The target is a STAS domain-containing protein from Peterkaempfera.

Target sequence: MKTLLRRSAEPPEPVYQDGLLQVVRTGHTGRLALRGDVDASNVNRLAGVLSAEARRPADPQGGPGSLHLELSDLEFMDVGGCRLLVHTALALFGDGERRLVLHGLAPHLRRVMRVVGWDRTPGLDIVLDGPYGFPTPSAH

Starting nanobody binder, numbered sequentially along the chain: QVQLQESGGGLVQAGGSLRLSCAASGNISSDSVMGWYRQAPGKEREFVAAILTDTKTVYADSVKGRFTISRDNAKNTVYLQMNSLKPEDTAVYYCASIFDLYWGQGTQVTVSS

Here is the predicted structure of the unmutated complex.
Amino acid sequence: MKTLLRRSAEPPEPVYQDGLLQVVRTGHTGRLALRGDVDASNVNRLAGVLSAEARRPADPQGGPGSLHLELSDLEFMDVGGCRLLVHTALALFGDGERRLVLHGLAPHLRRVMRVVGWDRTPGLDIVLDGPYGFPTPSAH
Amino acid sequence: QVQLQESGGGLVQAGGSLRLSCAASGNISSDSVMGWYRQAPGKEREFVAAILTDTKTVYADSVKGRFTISRDNAKNTVYLQMNSLKPEDTAVYYCASIFDLYWGQGTQVTVSS
């Protein structure tokens, strides 16, 4: 657990911030927390942030690893944001079968993903380790 | 409105090959992420392959190395070349515009042992 900074003298420097969205690295490379809102005003910038993080080595002697997103503090995400996450998962899976792991995705967003069939995207894992506590149906 | 029509299915012996085609009509972008899914009797629909807008391709583990997805933008058509077919590849194969949520009607592929 390094997703919550307890005694830091200063907060971690955000990898990206605008008036709606903050993205911070929470511990090791490949773990990001998204806080606030994702909509059309920032989705393309977020795409660049995720792509850049996916390129960073997870291990100094290895290649890039899986990407983990902590979404417990994400207050809003529109369908374009959901599409970005699914596209990111497909791209990661096509590059060495890496995975995009979503932590704390809100139940209504999980339902949207299921209705449109995106929850079964190869490389996408939707896990229930946040405050919502519902099992993820068949996500991979 | 977009319509997707699969063709090229049929009966083939194990070890054989088939090429599926997916012709798109209507206003589908050449940058659309296109894919193939399949559904065997009594099973859930599963992902087979996708071609992203930048010509990157993605495959399910079960078909990697045997299947190839490709795209001909001039013909507005996506292909699935299926080699070294196995009985477990038997399914109805569906073409999809993944993010626009258009689906074809499906084409049956049957692989006999």
């Amino acid at each position: 657990m390094k997703t919550l900074l307890r005694r830091s003298a200063e907060p971690p420097e955000p990898v990206y911030q605008d008036g709606l969205l903050q993205v911070v690295r929470t511990g090791h490379t490949g773990r990001l927390a998204l806080r606030g809102d994702v909509d059309a005003s920032n989705v393309n910038r977020l795409a660049g942030v995720l792509s850049a993080e996916a390129r960073r080595p997870a291990d100094p002697q290895g290649g890039p690893g899986s990407l983990h997103l902590e979404l417990s503090d994400l207050e809003f995400m529109d369908v374009g944001g959901c599409r970005l996450l699914v596209h990111t998962a497909l791209a990661l899976f096509g590059d060495g079968e890496r995975r995009l792991v979503l932590h704390g995705l809100a139940p209504h967003l999980r339902r949207v993903m299921r209705v449109v069939g995106w929850d079964r995207t190869p490389g996408l894992d939707i896990v229930l380790d946040g405050p919502y506590g519902f099992p993820t149906p068949s996500a991979h | 409105q977009v319509q997707l029509q699969e063709s090229g299915g049929g009966l083939v012996q194990a070890g054989g090959s088939l090429r599926l085609s997916c012709a798109a009509s209507g206003n589908i972008s050449s940058d659309s992420v296109m894919g193939w899914y399949r559904q065997a009797p009594g099973k859930e629909r599963e992902f087979v392959a996708a071609i992203l807008t930048d010509t990157k391709t993605v495959y399910a583990d079960s078909v990697k190395g045997r299947f190839t997805i490709s795209r001909d933008n001039a013909k507005n058509t996506v292909y699935l070349q299926m080699n070294s077919l196995k009985p477990e590849d038997t399914a109805v194969y569906y073409c999809a515009s993944i993010f626009d949520l258009y689906w074809g009607q499906g084409t049956q592929v049957t692989v006999s042992s």

Nothing here has been assayed: every structure and every effect on binding is a model's prediction.

## Round 1: L52H + Y59H

The L52H + Y59H variant is predicted to bind much worse than the starting design, which remains the current lead. In the binder's CDR2, L52 rests against target A91, while Y59 only grazes target F93. The variant has no reliable bound pose. Polar histidine may be a poor substitute for leucine on a nonpolar surface, but either mutation could be responsible.

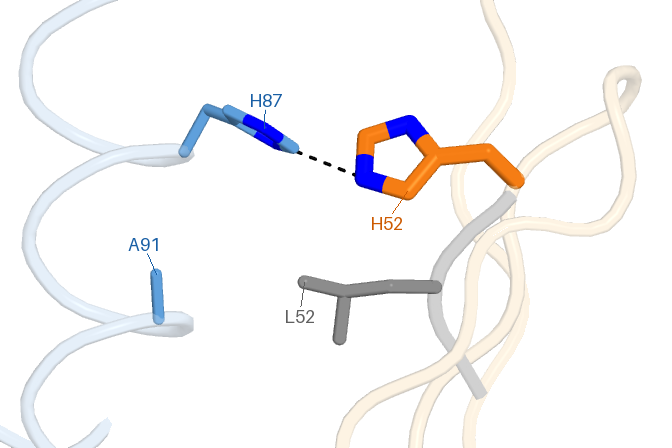
L52H near target H87 and A91, with the old side chain in gray, the new one in orange and target residues in blue. These views use one predicted model apiece and draw its polar contacts as dashes; only those that persist from model to model count as bonds in the text.

## Round 2: L101G

With L101G, the modelled interaction loses a great deal of strength against the current lead. Binder L101, in CDR3, lies against target V116 and W118. Glycine removes that side chain and makes the backbone more flexible, and the model can no longer place the binder with confidence. This particular design may depend on the leucine to steady its loop, so L101 stays.

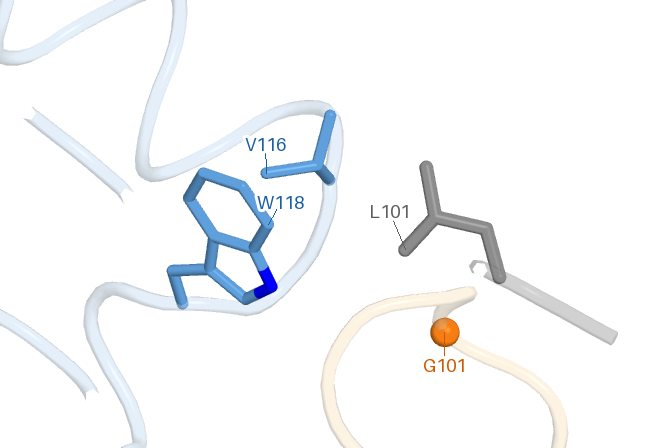
L101G beside target V116 and W118.

## Round 3: L52M + F99M

L52M + F99M produces weaker predicted binding and is dropped. Binder L52 touches target A91, and F99 in CDR3 spreads across target R83, V86, H87, L90 and W118. No dependable pose emerges with the methionines. Both are still hydrophobic, so shape or added flexibility may be the problem, at one site or both.

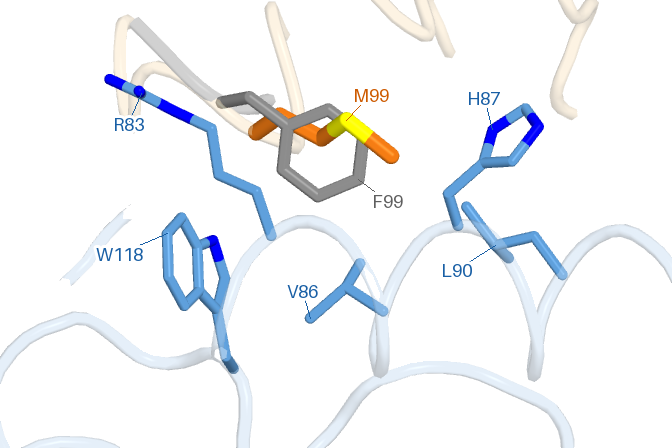
F99M among target R83, V86, H87, L90 and W118.

## Round 4: I98N + L101F

I98N + L101F falls far short of the current lead in predicted binding and is set aside. Binder I98, in CDR3, makes a backbone hydrogen bond to target W118, and L101 meets target V116 and W118. The pair puts a polar group at one site and a rigid ring at the other, but with the pose uncertain, their effects cannot be separated.

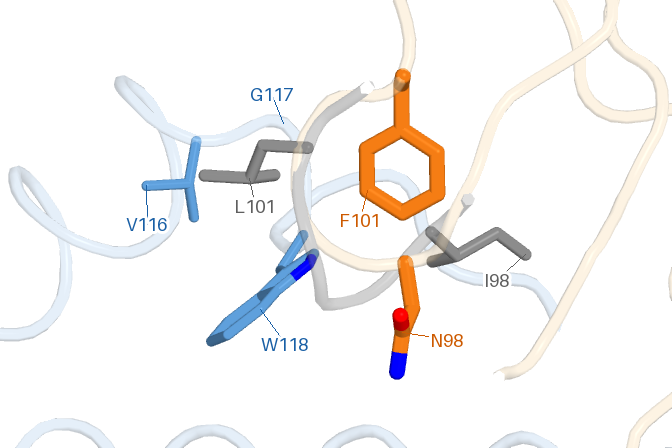
L101F and I98N near target V116, G117 and W118, with the variant laid onto the earlier design's pose.

## Round 5: T55D + F99L

The T55D + F99L variant is expected to bind more strongly and becomes the current lead. Binder position 55, in CDR2, has no persistent target contact before or after. At binder position 99, leucine keeps the packing against target R83, V86 and H87, gives up L90 and W118, and adds a backbone hydrogen bond to R83. The smaller side chain may let the loop settle closer to that helix, though T55D could also contribute indirectly.

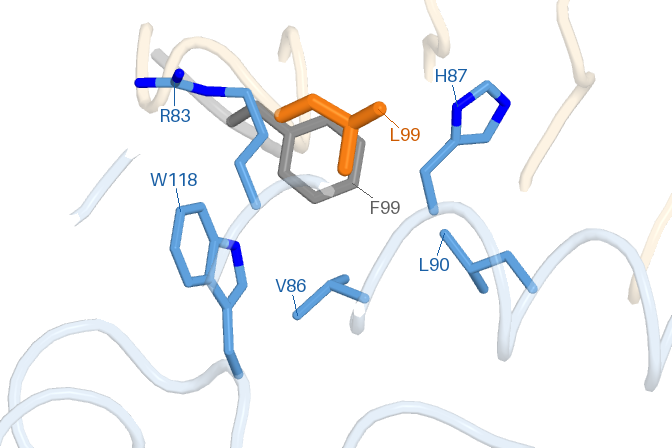
F99L with target R83, V86, H87, L90 and W118.

## Round 6: L99I

In short, the prediction for L99I is much worse. Binder L99 hydrogen-bonds through the backbone to target R83 and nestles against R83, V86 and H87, whereas isoleucine yields no trustworthy pose. The two residues are the same size, but isoleucine branches right next to the backbone, which may disturb the fit against the helix. L99 is kept.

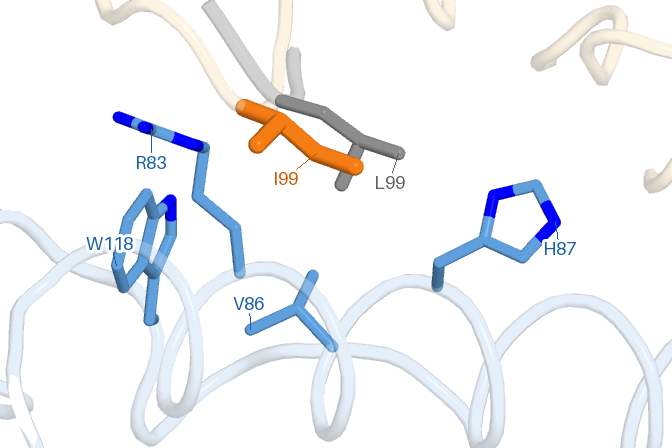
L99I near target R83, V86, H87 and W118.

## Round 7: I98R

The I98R variant is predicted to bind far worse and is discarded. Binder I98 makes its hydrogen bond to target W118 through the backbone, which arginine could do in principle, yet the binder's placement becomes uncertain. The side chain evidently matters too, perhaps because a compact hydrophobic group seats the loop better than a long, charged one.

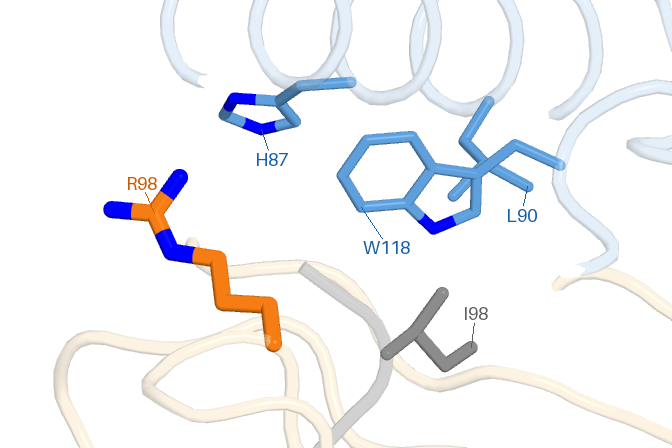
I98R near target H87, L90 and W118, with the variant laid onto the earlier design's pose.

## Round 8: D100L

With D100L, the modelled interaction keeps about the strength of the current lead. Aspartate and leucine at this binder CDR3 position both just brush target R83. An acid near an arginine might look valuable, but the result suggests that its charge contributes little. The lead retains D100.

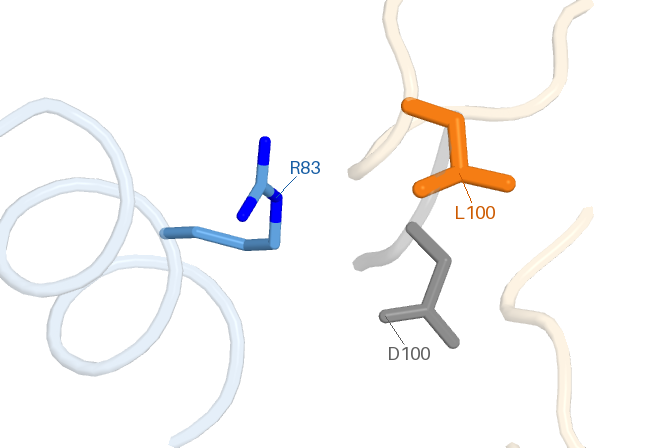
D100L beside target R83.

## Round 9: L101Y

L101Y gives weaker predicted binding and is not adopted. The binder's tyrosine lies against target V116 and W118 just as leucine does, so the contacts do not explain the decline. A bulky ring may simply be harder to accommodate there.

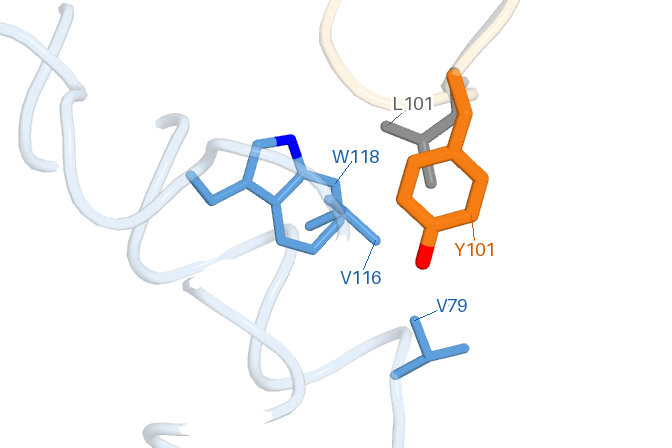
L101Y near target V79, V116 and W118.

## Round 10: V58L

V58L outperforms the current lead in predicted binding and is carried forward. In the binder's CDR2, V58 touches target F93 and P122, while leucine touches only F93. A backbone hydrogen bond between binder R45 and target R120 also disappears. Leucine may fit the F93 ring better in this design, but the contacts offer no clear reason for the gain.

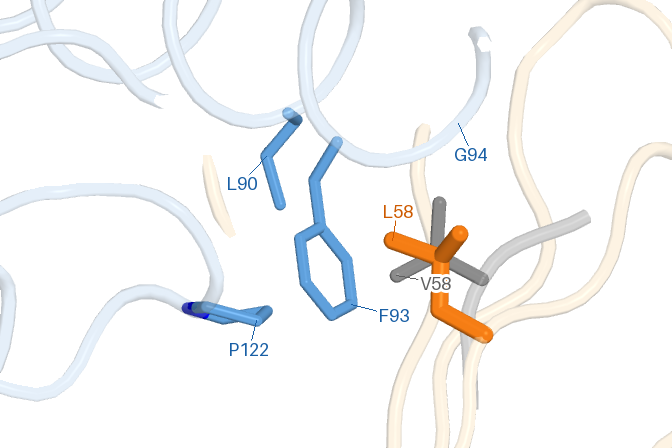
V58L with target L90, F93, G94 and P122.

## Round 11: K56H + L58Y

The K56H + L58Y variant is expected to bind much less strongly than the current lead, which stands. Binder K56, in CDR2, lies against target G94 and hydrogen-bonds to its backbone, while L58 meets target F93. The variant has no well-defined pose. Histidine may lack lysine's reach, tyrosine may crowd F93, or both.

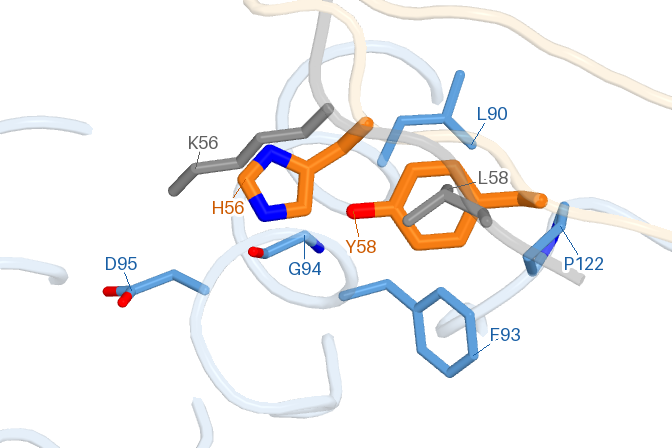
L58Y and K56H near target L90, F93, G94, D95 and P122.

## Round 12: L101G

The predicted verdict on L101G is better, and the variant becomes the current lead. Binder L101 sits against target V116 and W118, which glycine hardly reaches, so added packing cannot be the explanation.

The same mutation was heavily penalized in round 2, before the binder acquired T55D, F99L and V58L. Perhaps the loop, now hydrogen-bonded to target R83, no longer needs the leucine's support and benefits from the extra freedom. A mutation's effect can reverse as the sequence around it changes.

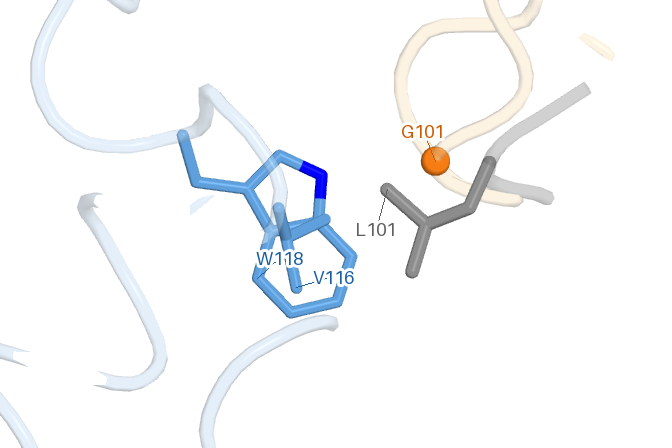
L101G next to target V116 and W118.

## Round 13: I98W

The I98W variant is predicted to bind much worse, so I98 stays. The binder's tryptophan preserves the backbone hydrogen bond to target W118, adds a hydrogen bond to T121 and presses against P122. Elsewhere, binder Y37 gains a hydrogen bond to the backbone of target G117, while binder E44 loses its packing against target R120. The large ring may shift the binder into a poorer overall fit, despite the new contacts.

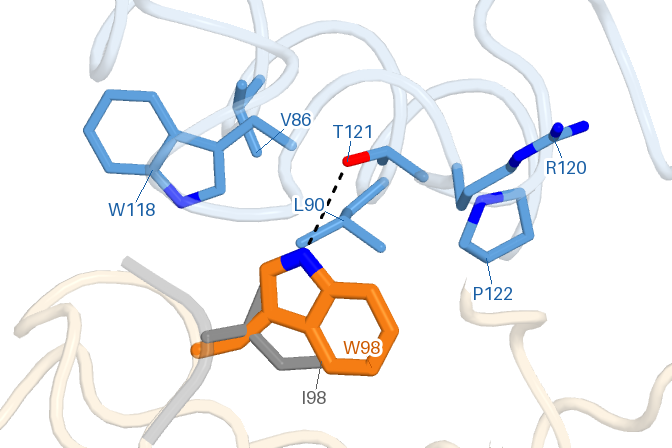
I98W among target V86, L90, W118, R120, T121 and P122.

## Round 14: V33P + D54P + L58V

With V33P + D54P + L58V, the modelled interaction gains strength, and all three mutations enter the current lead. In the binder's CDR1, V33 only skims target L90, whereas proline rests against it. Binder position 54, in CDR2, still has no stable target contact, and the restored V58 keeps the contact with target F93.

Binder L52, I98 and L99 now also meet target L90, so all three CDRs converge on one hydrophobic side chain. That cluster plausibly explains the gain, perhaps helped by prolines stiffening the loops, but no single mutation can take the credit.

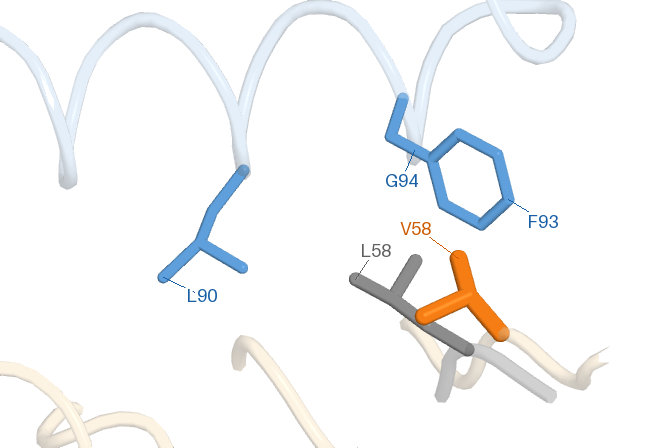
L58V near target L90, F93 and G94.

## Round 15: K56V

K56V produces far weaker predicted binding and is rejected. Binder K56 lies along target G94 and hydrogen-bonds to its backbone. Valine is short and has no side-chain hydrogen-bond donor, and the variant finds no convincing pose. Together with round 11, this suggests that lysine's reach and polar tip matter here.

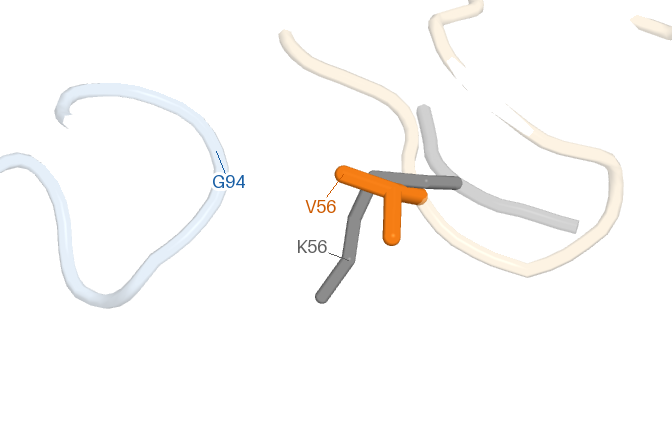
K56V beside target G94.

## Round 16: L52F

L52F falls far below the current lead in predicted binding, and L52 is retained. Both binder side chains contact target L90, so no lost partner accounts for the result. A rigid aromatic ring may fit poorly among the other residues gathered there.

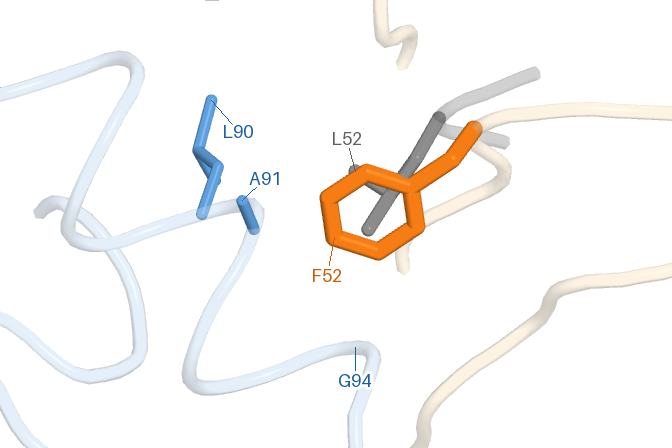
L52F near target L90, A91 and G94.

## Round 17: L52I + I98V + L99F

The L52I + I98V + L99F variant is expected to bind much less strongly than the current lead and is dropped. All three original binder residues touch target L90, and I98 and L99 also make the backbone hydrogen bonds to target W118 and R83. The replacements remain hydrophobic, yet no credible pose results. The cluster appears sensitive to shape, although the individual effects are unresolved.

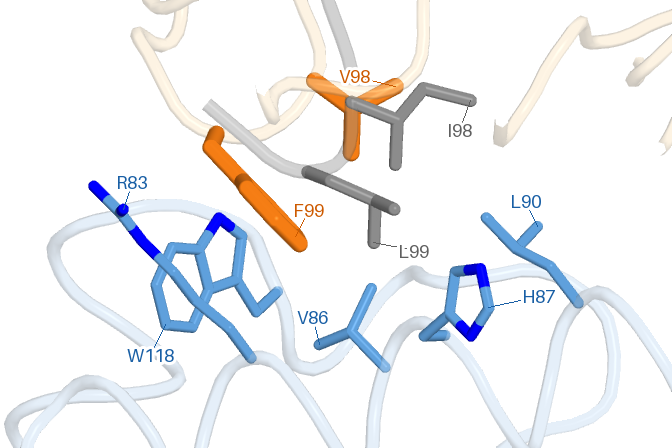
L99F and I98V with target R83, V86, H87, L90 and W118.

## The final design

The best design is the lead from round 14, carrying V33P + D54P + T55D + F99L + L101G. It has a confidently modelled interface and is predicted to bind far better than the starting nanobody.

Final sequence: QVQLQESGGGLVQAGGSLRLSCAASGNISSDSPMGWYRQAPGKEREFVAAILTPDKTVYADSVKGRFTISRDNAKNTVYLQMNSLKPEDTAVYYCASILDGYWGQGTQVTVSS

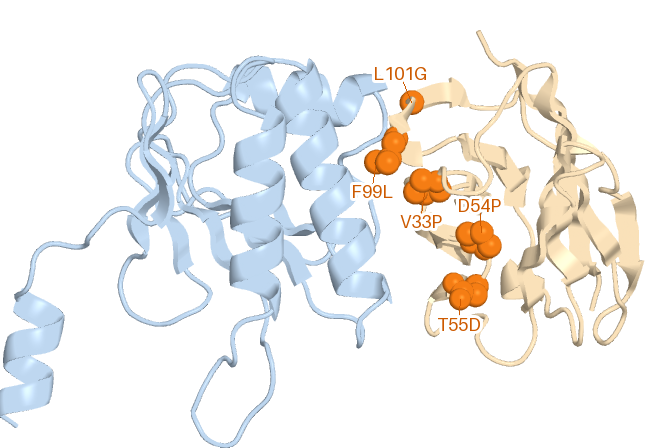
The whole final complex, with the target in pale blue, the binder in pale orange and side chains that differ from the start as orange spheres.

The predictions favor a closely fitted, nonaromatic hydrophobic cluster around target L90, formed by binder P33, L52, I98 and L99. Binder L99 also covers target R83, V86 and H87, and backbone hydrogen bonds link binder I98 to target W118 and binder L99 to target R83. Nearby, they favor lysine at binder position 56 to reach the backbone of target G94, and an aliphatic residue, valine or leucine, at 58 against target F93. Glycine is preferred at binder position 101, though only in the later sequence background, while 100 accepts either aspartate or leucine.

The binder's framework, never mutated here, completes the modelled interface. Its Y37 and E44 meet target R120, with E44 forming a salt bridge, and its F47 rests on target P122. Binder W103 lies against target G117 and hydrogen-bonds to the backbone of V116. Binder K64 pairs with target E97, although binder D61 places a like charge close by.

The predictions argue against aromatic bulk at binder positions 52, 98 and 101, arginine at 98, isoleucine at 99 and shortening K56. They favor side chains of the right size and branching over those that merely add contacts.